Side-chain replacements in a nanobody against a ComF family protein

The target is a ComF family protein from Psychrobacter: MTKLPFLVHALRQIPRPKGCHGRNSVIVPMPTTVQRLRRRGFDPVTILTHYLSRHWQIPIWQGAVRVDNTVSQQGLSRAERLANLDTAFDVIQSPPNAHLLLFDDVATTGASLKSLAQTLLSTGHHHQLSAYALAHGNPVK

The starting nanobody, numbered sequentially rather than by an antibody scheme: QVQLQESGGGLVQPGGSLRLSCAASGTLDINANMGWYRQAPGKERELVASILLWDLAVYAESVEGRFTISRDNVKNTLYLQMNSLKPEDTAMYYCRDSWDDSWGQGTQVTVSS

Modelled complex:
């Protein structure tokens, strides 16, 4: 866990977006995969999201999950399965009519963030969306 | 404090195109989440398109495939290219910066014969 204290410190430096507060916004953590959770025993995004929620005083909403690809991907090519692993989400609770503040600890590409955002928008109208990452890939400028 | 100024609205026939611009005065964070919203008479303001961290673009279903959001960070300008316009796209269009909770004054788009 050598990186977690550094990431918590970095989180504390991010100001809360103006106009967002606990009654009009929720934090949406990037869901982990079952395979990653089994391998690690914990989910860093879940931990960091709890710190962010306390820092911003904004509640967490966890109604989005990744699709379990093992069964639903039978009949797909290897390339199609790999493309689906990071980009397929289900919504298992209706998202609140609120500003959805998507959070991921590392946004190495953006495909997962885009897919999660599009999935959430497909569930209703009037959602505001923002995305935040601590990043530690180097984003293209 | 960021101030936002929309422009590029107008009257256009169905099937036509417009490009909206939102000029920002002040300093924008390159990671700022910005978006275009619209409000038709008697309706609530709704999200049209949002440009997220690292220029990830997302769209409302009603405009996907027809509208394109983009940002020029050198000019501090957000754009909305609107193609294949329909009467249902008639609304006041607003630019928003979510970091600073800033809104523009709006630019009217009217799609009518």
């Amino acid at each position: 866990m050598t990186k977690l204290p550094f990431l918590v410190h970095a989180l504390r430096q991010i100001p809360r977006p103006k106009g967002c507060h606990g009654r009009n916004s929720v934090i949406v953590p990037m869901p982990t995969t079952v395979q990653r959770l089994r391998r690690r025993g914990f989910d860093p995004v879940t931990i960091l999201t709890h710190y962010l929620s306390r820092h911003w005083q904004i509640p967490i909403w966890q109604g989005a999950v990744r699709v379990d690809n093992t069964v639903s991907q039978q009949g797909l090519s290897r390339a199609e399965r790999l493309a689906n692993l990071d980009t397929a989400f289900d919504v298992i609770q209706s998202p609140p009519n609120a500003h959805l503040l998507l959070f991921d600890d590392v946004a190495t590409t953006g495909a997962s963030l885009k897919s999660l955002a599009q999935t959430l928008l497909s569930t209703g109208h009037h959602h505001q969306l923002s995305a935040y990452a601590l990043a530690h890939g180097n984003p293209v400028k | 404090q960021v101030q936002l100024q929309e422009s590029g609205g107008g009257l256009v026939q169905p099937g036509g195109s417009l490009r909206l611009s939102c000029a920002a005065s002040g300093t924008l964070d390159i990671n700022a989440n910005m978006g275009w919203y619209r409000q038709a008479p008697g309706k609530e303001r709704e999200l049209v398109a949002s440009i997220l961290l690292w220029d990830l673009a997302v769209y409302a279903e009603s405009v996907e495939g027809r509208f394109t959001i983009s940002r020029d960070n050198v000019k501090n300008t957000l754009y909305l290219q609107m193609n294949s316009l329909k009467p249902e796209d008639t609304a006041m269009y607003y630019c928003r910066d979510s970091w600073d909770d800033s809104w523009g004054q709006g630019t009217q788009v009217t799609v009518s014969s």

Every structure and effect described here is a computer prediction, not a measurement.

1. What do Ser50→Leu, Leu53→Val and Asp100→Phe together do to predicted affinity? Nanobody Ser50 grazes the target's Leu129, Leu53 rests against its Ala131 and Tyr132, and Asp100 forms a salt bridge with its Lys18. Affinity decreases and no reliable pose emerges, so the starting design remains the parent sequence, the best so far. Losing the charge pair may contribute, but the replacements cannot be separated.

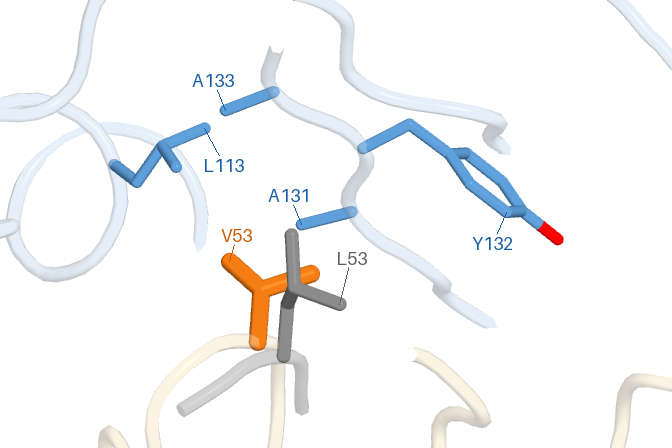
Leu53→Val near target Leu113, Ala131, Tyr132 and Ala133, with the old side chain gray, the new one orange and target residues blue. These views use one predicted model apiece and draw its polar contacts as dashes; the description keeps to bonds found in a majority of the models.

2. Is a variant with Asp29→Ala, Leu56→Ile and Asp100→Glu predicted to bind more strongly or more weakly? Asp29 has no steady partner, Leu56 lies against target Gly110 and Leu113, and Asp100 pairs with target Lys18. Much more strongly, and all three replacements enter the parent sequence. Ala29 meets target Lys141, Ile56 adds target Lys114 to the earlier contacts, and Glu100 keeps the salt bridge. Broader contact may explain the gain, though no single replacement can take the credit.

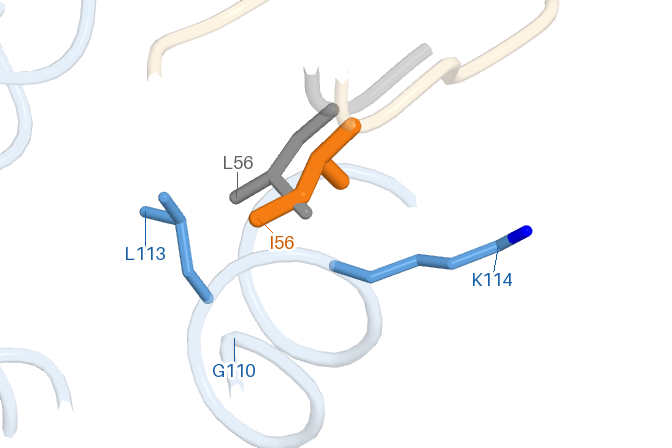
Leu56→Ile beside target Gly110, Leu113 and Lys114.

3. Does predicted binding drop with Ala32→Ser, at a CDR1 residue that only brushes the target's Lys141? No, it holds steady, and Ala32 stays. Serine finds no lasting partner, so its hydroxyl appears to offer little here.

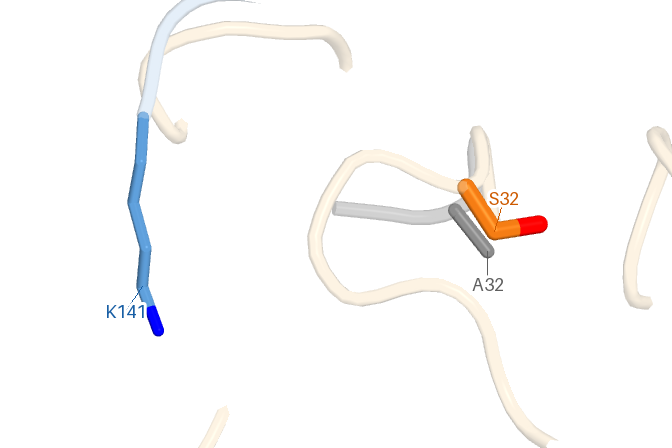
Ala32→Ser near target Lys141.

4. How does computed affinity respond to Leu52→Trp, Val58→Thr and Asp101→Glu? On the target, Leu52 touches Ser130 and Ala131, Val58 touches Ala117, Gln118 and Leu121, and Asp101 touches Lys18 and Gly19. It falls sharply, with no dependable pose, and the variant is dropped. Tryptophan could crowd the target strand, and threonine brings a hydroxyl to a largely nonpolar helix patch, but neither is tested alone.

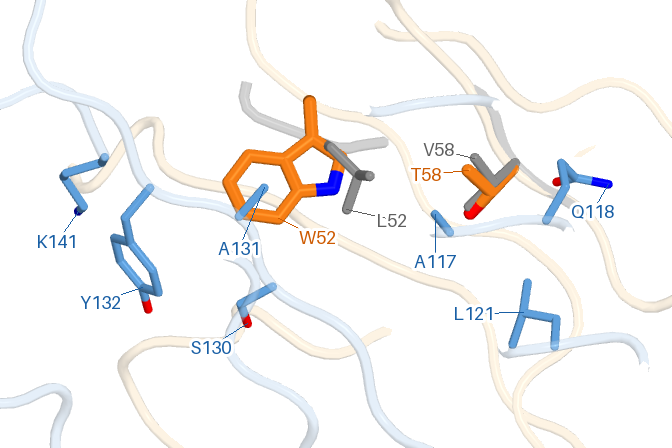
Leu52→Trp and Val58→Thr laid onto the parent pose, near target Ala117, Gln118, Leu121, Ser130 and Ala131.

5. Does Glu100→Val, at the residue that forms a salt bridge with target Lys18, make a stronger or weaker predicted binder? A far weaker one, with no convincing placement on the target, so Glu100 stays. Valine cannot pair with a positive charge, which suggests that the salt bridge is an important anchor.

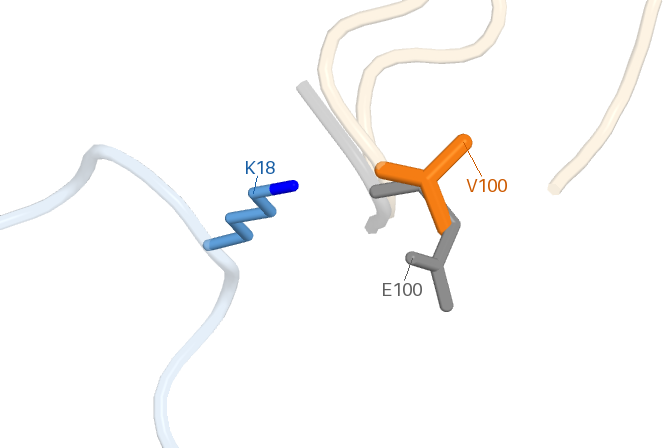
Glu100→Val beside target Lys18.

6. Arg96 in CDR3 hydrogen-bonds to the target's Gln128, so does modelled binding drop with Arg96→Lys? No, it climbs, and Lys96 joins the parent sequence. Lysine keeps the hydrogen bond and also settles against Gln128, while nanobody Glu100 makes closer contact with target Lys18. The slimmer side chain may fit more snugly in this setting.

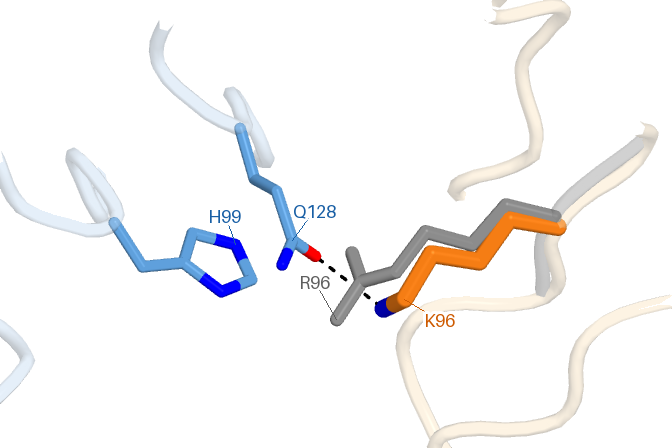
Arg96→Lys near target His99 and Gln128.

7. What is the effect of Leu53→Phe, Ile56→Thr and Ser98→Met on predicted affinity? Leu53 lies along target Ala131, Tyr132 and Ala133, Ile56 covers target Gly110, Leu113 and Lys114, and Ser98 skims target Pro17, Lys18, His99 and Ser130. Affinity decreases greatly, no trustworthy pose is found, and none is kept. Added bulk at 53 or 98, or added polarity at 56, could be responsible.

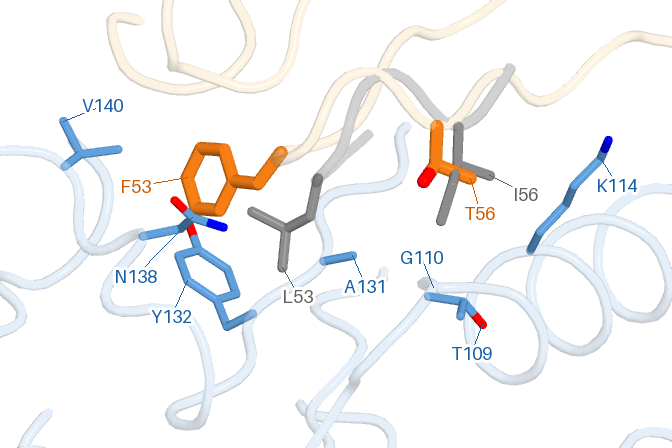
Leu53→Phe and Ile56→Thr near target Gly110, Lys114, Ala131 and Tyr132.

8. Is Ile56→Gln alone, at the residue covering target Gly110, Leu113 and Lys114, expected to strengthen or weaken binding? It weakens binding greatly and leaves the pose uncertain, so Ile56 stays. This patch at the start of a target helix seems to need a hydrophobic partner, and glutamine's amide would be costly to bury without hydrogen bonds.

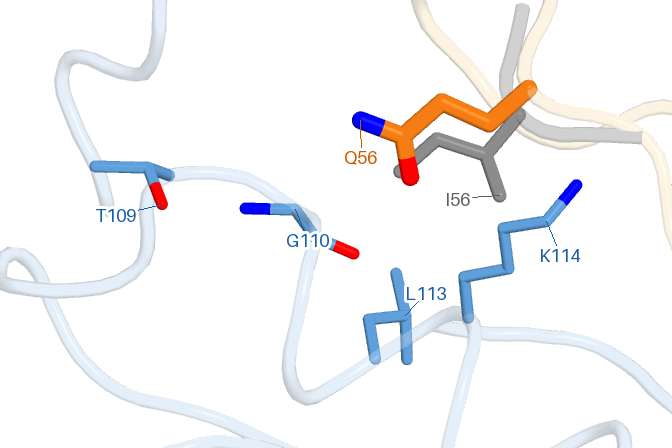
Ile56→Gln laid onto the parent pose, beside target Thr109, Gly110, Leu113 and Lys114.

9. Does predicted binding drop with Leu52→Tyr, where leucine sits against the target's Ser130 and Ala131? Yes, steeply, with no credible pose, and Leu52 is retained. Both aromatic rings tried here belong to much weaker predicted binders, suggesting that the space beside this strand is too tight for them.

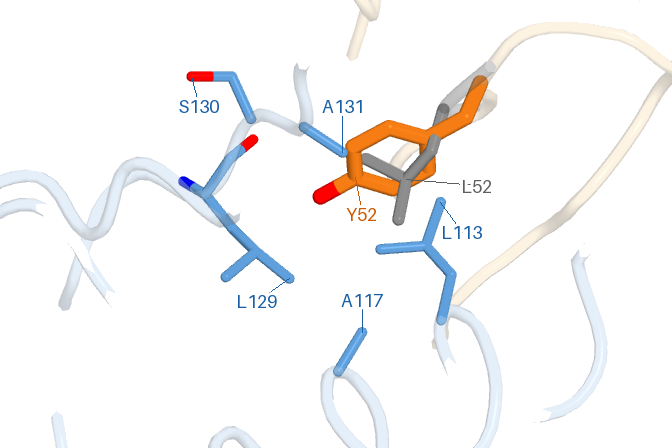
Leu52→Tyr laid onto the parent pose, near target Leu113, Ala117, Leu129, Ser130 and Ala131.

10. How does Asp101→Glu alone, at the residue touching target Lys18 and Gly19, affect computed affinity? Affinity decreases, and Asp101 stays. Glutamate touches the same two residues, so the contacts do not explain the loss. Its extra length may be awkward against this loop.

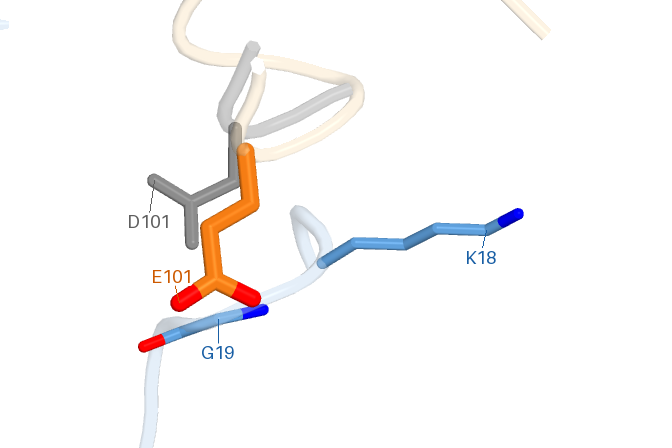
Asp101→Glu beside target Lys18 and Gly19.

11. Is the Glu100→Pro variant a stronger or weaker predicted binder, given that Glu100 both leans on target Lys18 and pairs with its charge? Much weaker, without a reliable pose, and it is discarded. Proline may distort CDR3, but the simplest reading is the missing negative charge, which it has in common with valine and phenylalanine.

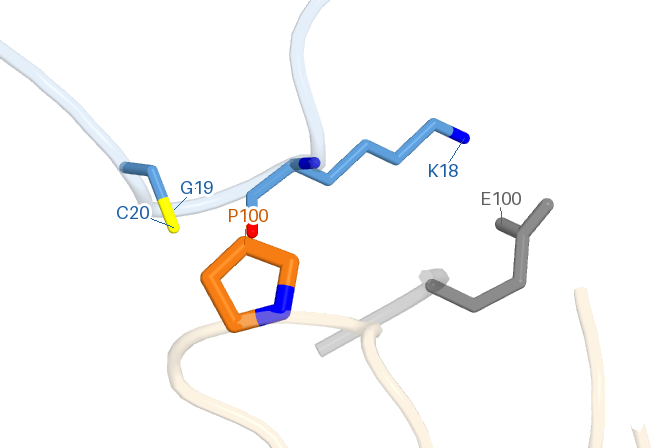
Glu100→Pro laid onto the parent pose, near target Lys18, Gly19 and Cys20.

12. Does modelled binding drop with Trp99→Asp? The tryptophan rests on target Pro15 and Tyr132, and its backbone hydrogen-bonds to that of target Lys18. No, it climbs substantially, and Asp99 enters the parent sequence. Aspartate keeps the backbone bond and hydrogen-bonds to Tyr132. Elsewhere, nanobody Asn31 gains contact with target Lys141, and Trp54 with target Thr109. A small polar partner for the tyrosine may let the whole nanobody seat better than a bulky ring does.

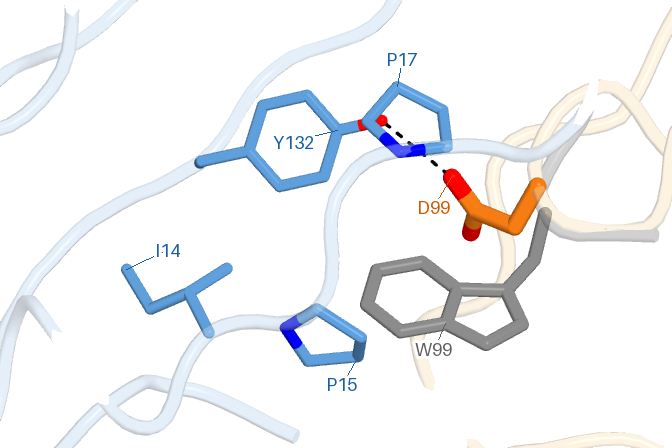
Trp99→Asp near target Ile14, Pro15, Pro17 and Tyr132.

13. What does Asp101→Asn, at the residue next to target Lys18 and Gly19, do to predicted affinity? It has no discernible effect, and Asp101 is kept. Asparagine holds on to Lys18 but not Gly19, while nanobody Asn31 picks up target Val140. Taken with the glutamate result, this suggests that length matters more than charge here.

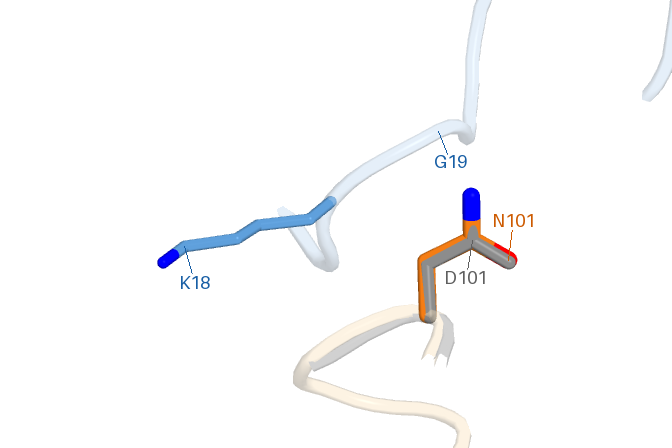
Asp101→Asn beside target Lys18 and Gly19.

14. Do Asn31→Thr, Leu53→Asp and Tyr59→Phe give stronger or weaker computed binding? Asn31 touches target Lys141 and hydrogen-bonds to its backbone, Leu53 contacts target Leu113 and Ala131, and Tyr59 grazes target Leu121. Weaker, so the parent sequence stands. Thr31 has no steady partner, Asp53 trades Leu113 for a hydrogen bond to target His136, and Phe59's backbone bonds to target Gln118. Nanobody Trp54 shifts toward His136 and loses target Thr108, Gly110 and Val140. The new contacts apparently fail to repay the losses, though the blame cannot be assigned to one replacement.

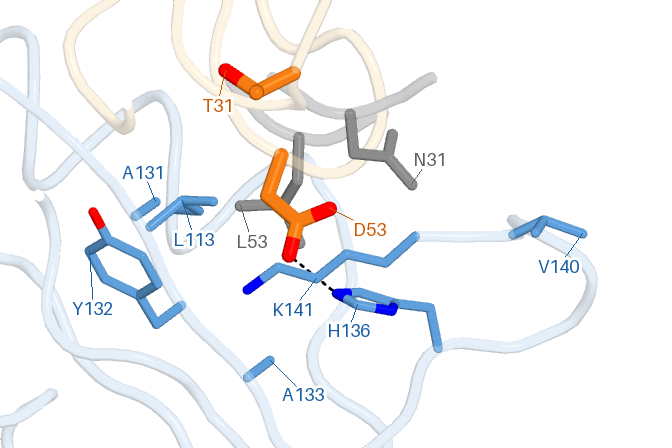
Leu53→Asp and Asn31→Thr near target Leu113, Ala131, His136, Val140 and Lys141.

15. Does predicted binding drop with Trp54→Leu, Lys96→Arg and Ser98→Asp? Trp54 spans target Ala107 through Gly110 and Val140, Lys96 lies against and hydrogen-bonds to target Gln128, and Ser98 has only glancing contacts. No, it holds steady, and the parent sequence is unchanged. Leu54 touches target Ala107, Thr109 and His136, Arg96 retains just the hydrogen bond, and Asp98 remains peripheral. Nanobody Asn31 leaves target Lys141 to bond with His136, and Glu46 bonds to target His126. These gains may offset the losses, so no replacement is shown to be neutral alone.

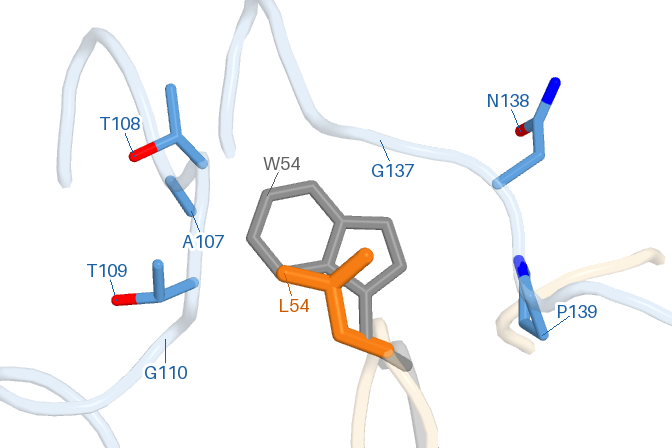
Trp54→Leu near target Ala107, Thr108, Thr109 and Gly110.

16. How does modelled affinity respond to Asp99→Phe, where aspartate hydrogen-bonds to target Tyr132 and, through its backbone, to target Lys18? It decreases, and Asp99 stays. Phenylalanine keeps the backbone bond and rests on target Pro15 and Pro17, but the Tyr132 bond disappears, as does nanobody Trp54's contact with target Thr109. As with tryptophan, aromatic contact seems worth less here than the polar link.

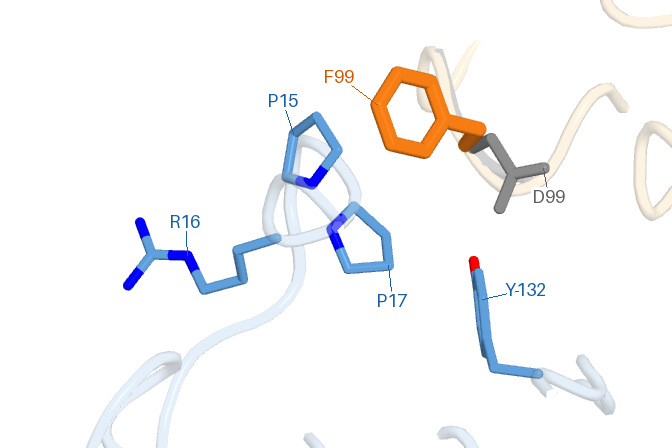
Asp99→Phe near target Pro15, Arg16, Pro17 and Tyr132.

17. Is Leu52→Met, at the residue against target Ser130 and Ala131, predicted to bind more strongly or more weakly? Neither, it is about on par, and Leu52 remains. Methionine makes the same contacts, although nanobody Asn31 loses its hold on target Lys141. A flexible hydrophobic chain seems to fit where rings do not.

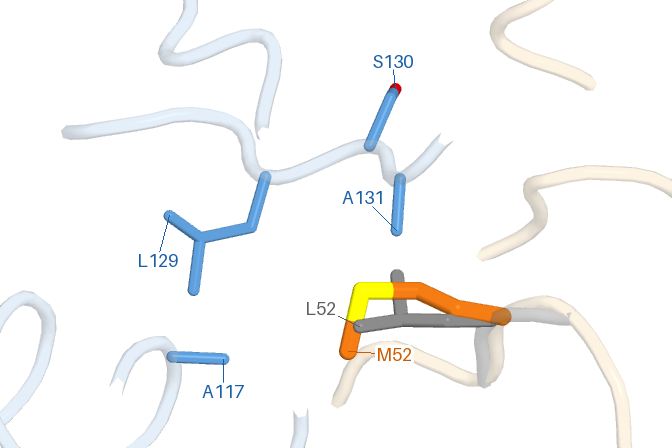
Leu52→Met near target Ala117, Leu129, Ser130 and Ala131.

The best design overall comes from trial 12. It carries Asp29→Ala, Leu56→Ile, Arg96→Lys, Trp99→Asp and Asp100→Glu, has a confidently modelled interface, and is predicted to bind far better than the start.

Its sequence: QVQLQESGGGLVQPGGSLRLSCAASGTLAINANMGWYRQAPGKERELVASILLWDIAVYAESVEGRFTISRDNVKNTLYLQMNSLKPEDTAMYYCKDSDEDSWGQGTQVTVSS

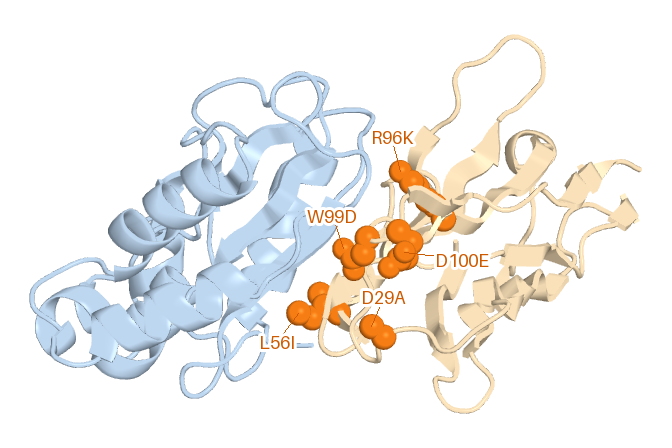
The final complex, with the target pale blue, the nanobody pale orange and side chains that differ from the start shown as orange spheres.

For this target, the predictions favor a hydrophobic CDR2 against the helix spanning target Leu113 to Leu121 and the strand around target Ser130 and Ala131. That means leucine or methionine at nanobody position 52 and a branched nonpolar residue such as isoleucine at 56. Leu53, Trp54 and Val58 extend this surface, but are only changed in combinations, so their requirements are less certain. Nanobody Asn33, which bonds to the backbone of target Ala131, and the framework residues Tyr37 and Leu47 also contribute contacts but go untested.

In CDR3 the predictions favor polar partners: lysine at 96 for target Gln128, aspartate at 99 for target Tyr132, an acid at 100 for target Lys18, and a short aspartate or asparagine at 101. They disfavor aromatic rings at 52 and 99, glutamine at 56, glutamate at 101, and giving up the negative charge at 100.